Mutating a nanobody against a bacterial GIY-YIG domain-containing protein

The target is a bacterial GIY-YIG domain-containing protein, possibly a single domain of it: MVIGTHKVTLPPSMLQRGFWLYAWRVIAPDVQELVYVGRTGDNSSPNASPAYIRMGQHLGSAETQNALRKHLVNRGIPPETCQSFDLVAHGPIYPEVEKPENFSHEDQLLRKQLMEKHIPLRDIVGAMEKQLAEDLGKAGYTLLNTVKWRHKVDPELWKPIRAAFAEHFPRLKEVVDVR

The starting binder is a nanobody, numbered sequentially along its chain: QVQLVESGGGPVEAGGSLRLSCAASGRSAGLYNMAWFRQAPGKEREFLSVLYGPSTEESIADSVKGRFTMSRDPAKITVYLQMNGLKPEDTAVYYCAAAPPAYIRTSYRPEDVTDWGQGTQVTVSS

Modelled complex:
């Protein structure tokens, strides 16, 4: 292996725009396993980015985007001292709402119409984000963040997605699913 | 569980058009991915189209692209399949199907489906 050369391989499906659910697994310098849960699908705009963008945002220097870095620093853990960062991302669960070719954020009526289509999808995946965080906490993982959301997940819709995360967070298999 | 009721099938002459309807009901029915399949005599069920939960975005199989269009009624949990330019080869039982979201797929398999309608017969005469 060449020192200083690093390889990252992305499946092409990770380039798809849409509503993603994801969890970071971080191995701290003392080998403690820490978890951060998030989603794509903006709260206040009709945009839904691919999950791979979170790799740069969450560990980068832009303070409006780097919540994972901030959580680690607040625990006295500089991210560069961690042993590893794994992003486990599932999706897109729903596609980003389609925009016309000439869409401008300054077109207030069109933006409102797109948000009306976006919000139900955002709310569904936000409920899944909350449920994933709760289930990981119940399974004994240490969460870096607290997810707050007003909507509850539909158990029939959640079950297959939870199973997908359980392949990467095996202690989830020991926790009773929502019913 | 989602209950699905298809309607709109029947006999039609080649080159004609039909619109199939599927009314969905049940807890959280509007959140499910809604799909159309068909099954010709002696064949496996064939995926035709899907709408992703409450999204208005669709995916449609290449074999029927340009002739079939899927849509939904935003006021109801009802999806439609508009079929134009019908051919005798389109003769089949058409099924409405519901699957919980797992991720976006351009096509679905019968094993991805959790709920099926009863089917509606479409017969295209030459």
């Amino acid at each position: 292996m060449v020192i200083g050369t690093h390889k990252v391989t992305l499946p092409p499906s990770m380039l798809q725009r849409g509503f993603w659910l994801y969890a970071w697994r971080v191995i701290a310098p003392d080998v403690q396993e820490l978890v951060y849960v998030g989603r794509t699908g903006d709260n206040s705009s009709p945009n839904a980015s691919p999950a791979y963008i979170r790799m740069g945002q969450h560990l980068g220097s832009a303070e409006t985007q780097n919540a994972l870095r901030k959580h680690l620093v607040n625990r006295g853990i500089p991210p560069e001292t961690c042993q590893s960062f794994d992003l486990v991302a599932h999706g897109p669960i729903y596609p980003e709402v389609e925009k016309p070719e000439n869409f401008s954020h300054e077109d207030q009526l069109l933006r409102k119409q797109l948000m009306e289509k976006h919000i139900p999808l955002r709310d569904i995946v936000g409920a899944m984000e909350k449920q994933l965080a709760e289930d990981l906490g119940k399974a004994g993982y240490t969460l870096l963040n607290t997810v707050k959301w007003r909507h509850k997940v539909d158990p029939e819709l959640w079950k297959p997605i939870r199973a997908a995360f359980a392949e990467h967070f095996p202690r989830l298999k020991e926790v009773v699913d929502v019913r | 569980q989602v209950q699905l009721v298809e309607s709109g099938g029947g006999p039609v002459e080649a080159g004609g058009s039909l619109r199939l309807s599927c009314a969905a009901s049940g807890r959280s029915a509007g959140l499910y991915n809604m799909a159309w399949f068909r099954q010709a005599p002696g064949k496996e069920r064939e995926f035709l189209s899907v709408l992703y939960g409450p999204s208005t975005e669709e995916s449609i199989a290449d074999s029927v692209k340009g002739r079939f269009t899927m849509s939904r009624d935003p006021a109801k949990i009802t999806v439609y399949l508009q079929m134009n330019g019908l051919k005798p080869e389109d003769t089949a039982v058409y099924y409405c199907a519901a699957a919980p979201p797992a991720y976006i797929r351009t096509s679905y398999r019968p094993e991805d489906v959790t709920d099926w309608g009863q089917g509606t017969q479409v017969t295209v005469s030459s």

All structures and binding effects described here are computed predictions, and none has been measured.

Under A102I, the interface with the target is predicted to become stronger. Binder A102, in CDR3, hydrogen-bonds through its backbone to target H90. Isoleucine keeps that bond and also rests against P160 on a target helix. Covering this nonpolar surface likely outweighs a contact lost between binder S55 and target P95. This variant becomes the working design.

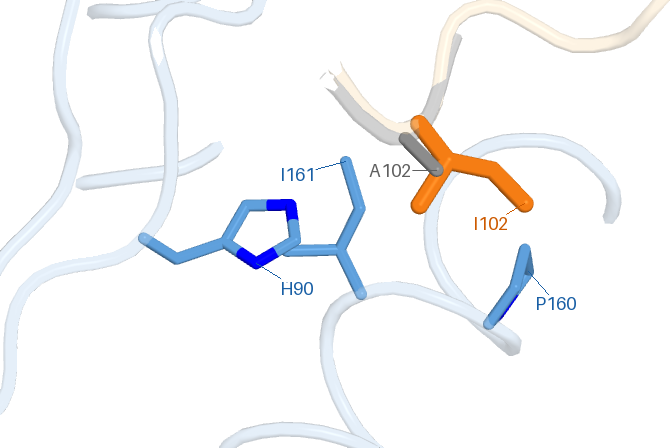
A102I beside target H90, P160 and I161, with the old side chain gray, the new one orange and target residues blue. Only one of the repeated predictions is pictured each time, with dashes for its possible hydrogen bonds; the description keeps to bonds found in a majority of the models.

Predicted binding strength for E57T/Y103L is far lower than for the working design. Binder E57, in CDR2, lies along target P95, V97 and E98, hydrogen-bonding to the E98 backbone despite their like charges. Binder Y103, in CDR3, sits against target H90 and G91. The variant cannot be placed reliably on the target, and this design alone cannot tell us which mutation is responsible. Both are dropped.

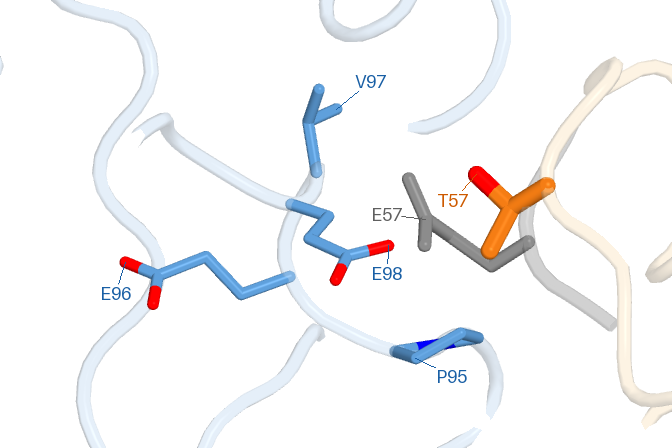
E57T with target P95, E96, V97 and E98.

The G53L variant is predicted to bind much worse. Binder G53, in CDR2, only grazes target Y94, yet leucine here leaves no trustworthy model of the complex. Glycine fits tight spaces and allows backbone angles that other residues resist, so leucine may crowd the interface or distort the loop. G53 stays.

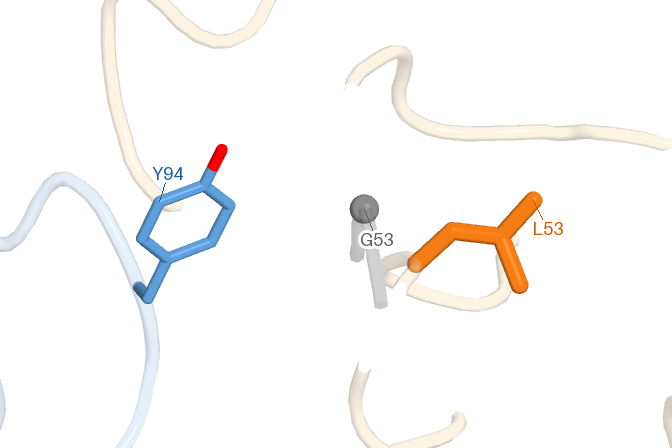
G53L near target Y94, with the variant laid onto the earlier design's pose.

In silico, the affinity of Y103L alone is on par with the working design. Leucine keeps the contact with target G91 but loses H90. Elsewhere, gains and losses may cancel: binder S55 and E57 form polar contacts with target K117, while binder P54 leaves target Y94 and L121. The earlier double mutant's decline therefore seems to come from E57T or from the combination. Y103 is retained.

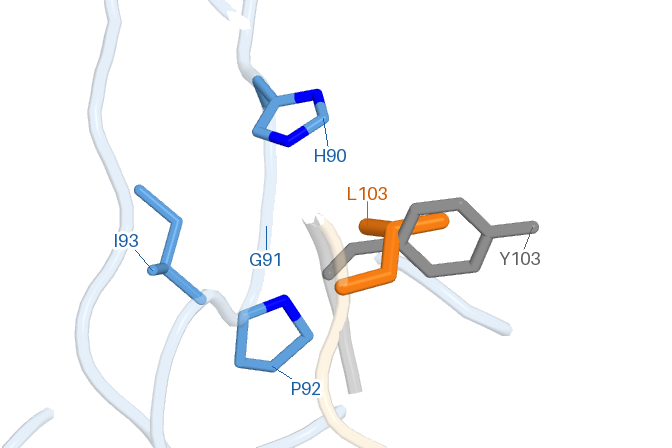
Y103L with target H90, G91, P92 and I93.

P100V/I102F is predicted to improve binding. In CDR3, binder P100 hardly reaches target L157, whereas valine settles against L157 and P160. At binder position 102, phenylalanine keeps the backbone bond to target H90 and extends the side-chain contact from P160 to H90, I161 and A164. Both mutations plausibly bury more nonpolar surface, although their shares cannot be separated. The working design takes both.

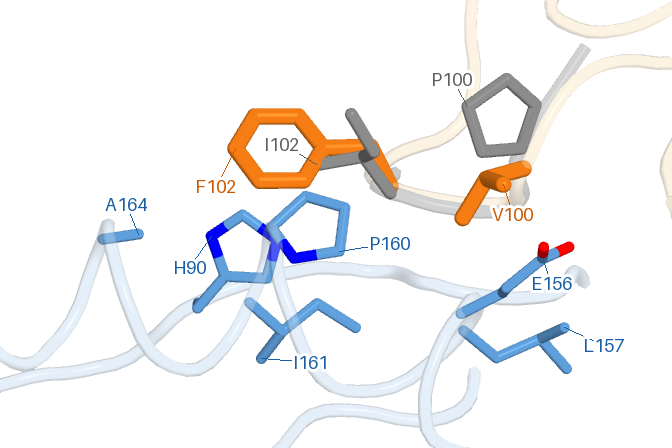
P100V/I102F with target H90, L157, P160, I161 and A164.

With P54Y, the modelled interface becomes much weaker. Binder P54, in CDR2, nestles against P120, L121 and I124 on a target helix. With tyrosine, no dependable binding arrangement emerges. A compact proline may suit this patch while also holding the loop in shape, jobs that a long aromatic side chain would do poorly. P54 stays.

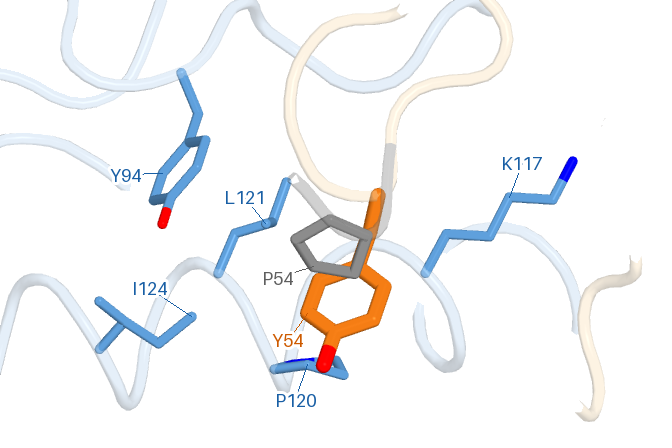
P54Y with target Y94, K117, P120, L121 and I124.

Computed binding strength for F102G falls far below that of the working design. The backbone bond to target H90 survives, but all the side-chain packing against H90, P160, I161 and A164 disappears. This suggests that the hydrogen bond is not enough and the ring contributes substantially, though glycine may also loosen CDR3. F102 is kept.

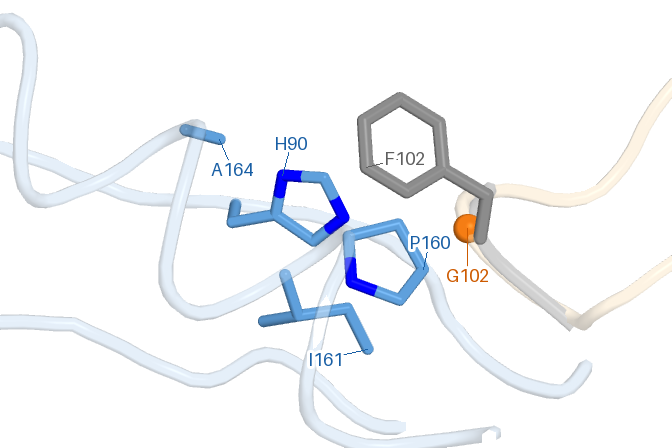
F102G with target H90, P160, I161 and A164.

The L31E/F102W variant is expected to bind far worse. Binder L31, in CDR1, contacts target I124 and L157 and makes a backbone hydrogen bond to Y94, while binder F102 covers the patch around target P160. The variant has no convincing bound position. Glutamate would put a charge against hydrophobic residues, and tryptophan may be too large for its site. Either could explain the result, and neither is kept.

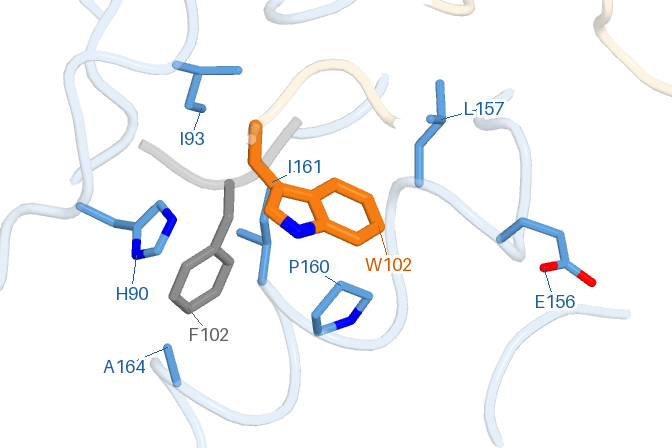
F102W with target H90, L157, P160, I161 and A164.

In silico, affinity declines sharply with Y32I/Y52R. Binder Y32, in CDR1, hydrogen-bonds to target E156 and leans on L157, and binder Y52, in CDR2, lies against target P95. Replacing both rings leaves the placement of the nanobody uncertain. Isoleucine cannot make the side-chain hydrogen bond, and arginine may be a poorer partner for proline, but the two effects are entangled. Both tyrosines remain.

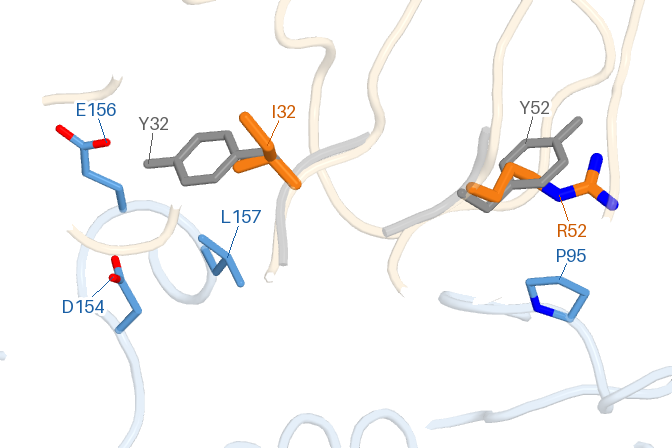
Y32I/Y52R near target P95, D154, E156 and L157, with the variant laid onto the earlier design's pose.

Y32A is expected to impair binding. Alanine makes no consistent contact with the target, giving up both the bond to E156 and the packing on L157. Other contacts shift too: binder R27 meets target E156, while binder Q1 loses its backbone bond to that residue. Alanine seems too short to fill the tyrosine's role, so the working design is unchanged.

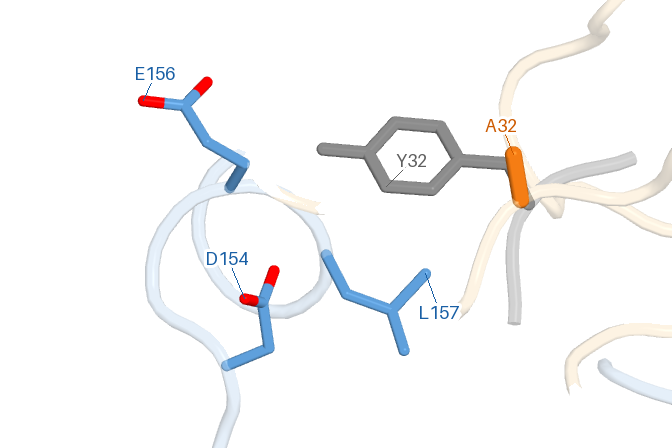
Y32A with target D154, E156 and L157.

Under Y103L, now tried alongside V100 and F102, the predicted interface becomes weaker. Tyrosine touches target G91, but leucine has no lasting target contact, and binder L31 loses its hold on target Y94 and I124. The same mutation was neutral earlier, so its effect appears to depend on the surrounding loop. Y103 stays.

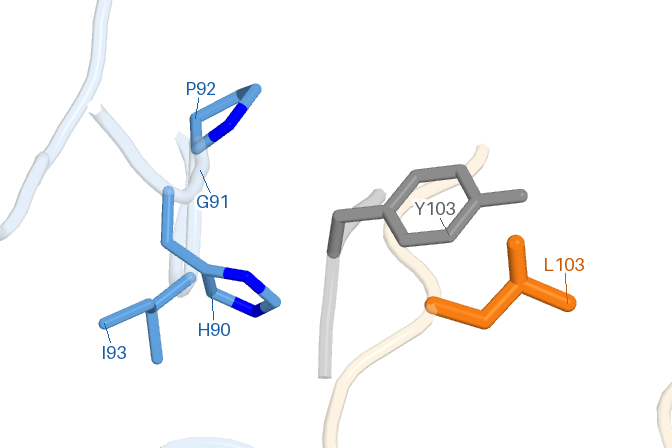
Y103L with target H90, G91, P92 and I93.

Predicted binding strength for E57I is higher than for the working design. Glutamate contacts target P95 and E98, bonding to the E98 backbone but bringing two negative charges together. Isoleucine gives up these contacts and fits against target V97 and K117, whose long side chain is nonpolar below its charged tip. Relief of repulsion may help, but threonine also removed the charge and fared badly alongside Y103L, so the new hydrophobic fit probably matters too. E57I is carried forward.

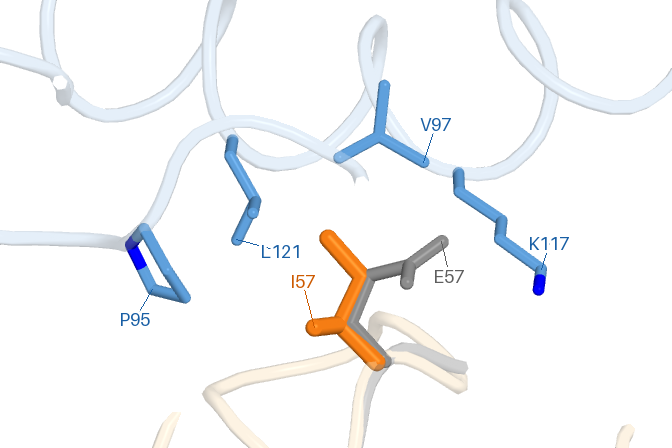
E57I with target P95, V97, K117 and L121, with the old binder laid onto the new pose.

The Y32W variant is modelled to bind worse. In the current working design, binder Y32 rests on target L157 without its earlier bond to E156. Tryptophan, although larger, merely brushes those two residues. Together with the alanine result, this suggests that the position needs tyrosine's particular shape, and Y32 remains.

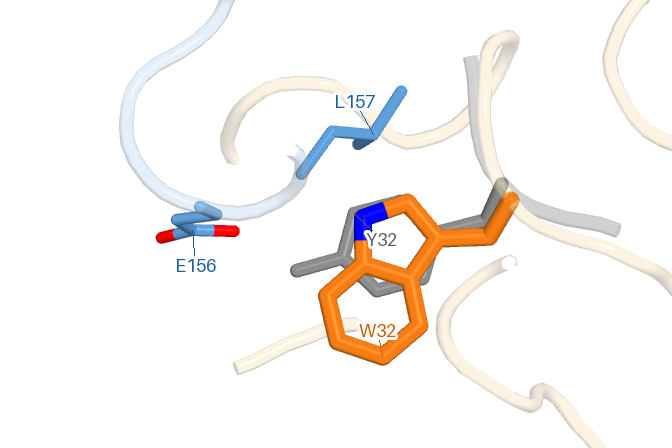
Y32W with target E156 and L157.

In silico, I104V improves affinity over the working design. At this CDR3 position, isoleucine and valine both form a backbone-to-backbone hydrogen bond with target P92 and pack against P92, Y94 and P95. The unchanged contacts do not explain the gain, though the slightly smaller valine may sit more comfortably. V104 joins the working design.

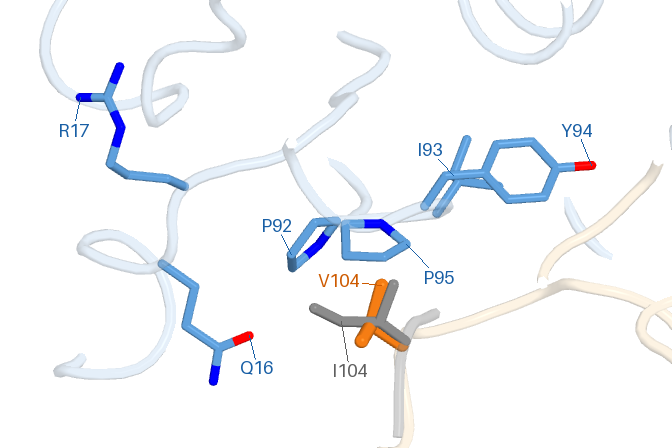
I104V with target P92, I93, Y94 and P95.

Y52L is predicted to impair binding severely. Binder Y52 lies against target P95, and with leucine the complex can no longer be modelled with confidence. Aromatic rings pack well on proline, and the loss of that pairing would fit both this result and the earlier design containing Y52R. Y52 is retained.

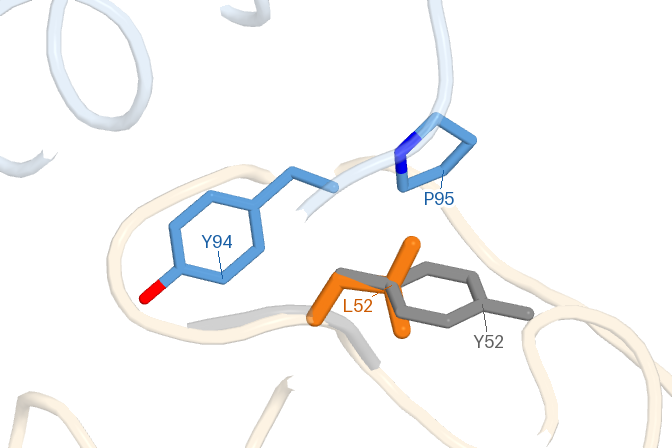
Y52L near target Y94 and P95, with the variant laid onto the earlier design's pose.

Under S28N/I57F, the interface is predicted to become weaker. In CDR1, asparagine preserves binder S28's hydrogen bond to target D154 and adds packing there. At binder position 57, phenylalanine keeps target V97 and K117 and spreads onto P95, E96 and E98. These broader contacts do not account for the decline. A ring beside acidic residues could be costly, but neither mutation is tested alone, and both are dropped.

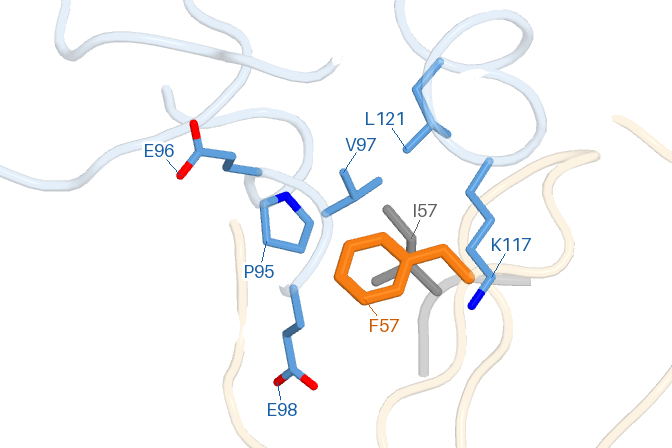
I57F with target P95, E96, V97, E98, K117 and L121.

The best design overall carries E57I/P100V/A102F/I104V relative to the start. It is predicted to bind far better than the starting nanobody, with a confidently modelled interface.

Its sequence is: QVQLVESGGGPVEAGGSLRLSCAASGRSAGLYNMAWFRQAPGKEREFLSVLYGPSTIESIADSVKGRFTMSRDPAKITVYLQMNGLKPEDTAVYYCAAAVPFYVRTSYRPEDVTDWGQGTQVTVSS

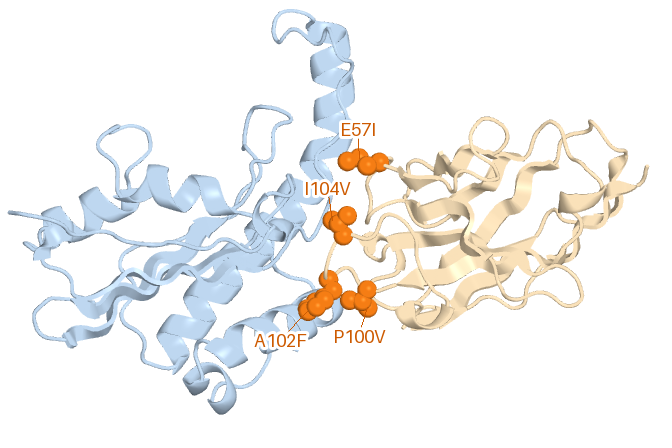
The whole final complex, with the target pale blue, the binder pale orange and the side chains that differ from the start shown as orange spheres.

For this target, the predictions favor a largely hydrophobic interface with closely fitted side chains. In CDR3, they favor phenylalanine at 102 to cover target H90, P160, I161 and A164, and valine at 104 against target P92, Y94 and P95, with backbone hydrogen bonds to H90 and P92 respectively. Binder P101 contacts target Y94 and L157 but was never varied, and V100 gained its place only together with F102. Tyrosine is the safer choice at binder position 103.

In CDR2, the predictions favor Y52 against target P95, glycine at 53, proline at 54 against target P120 and I124, and a medium-sized hydrophobic side chain, isoleucine, at 57 against target V97 and K117. In CDR1, the favored design keeps binder L31 and Y32 on target L157, with S28 hydrogen-bonding to target D154.

The predictions argue against adding bulk at binder positions 53 and 54, removing the rings at 52 and 102, swapping Y32 for something much smaller or larger, and placing a negative charge at 57, next to target E98. Glutamate at 31, tryptophan at 102, asparagine at 28, and threonine or phenylalanine at 57 also merit caution, although each fared poorly only in combination with another mutation.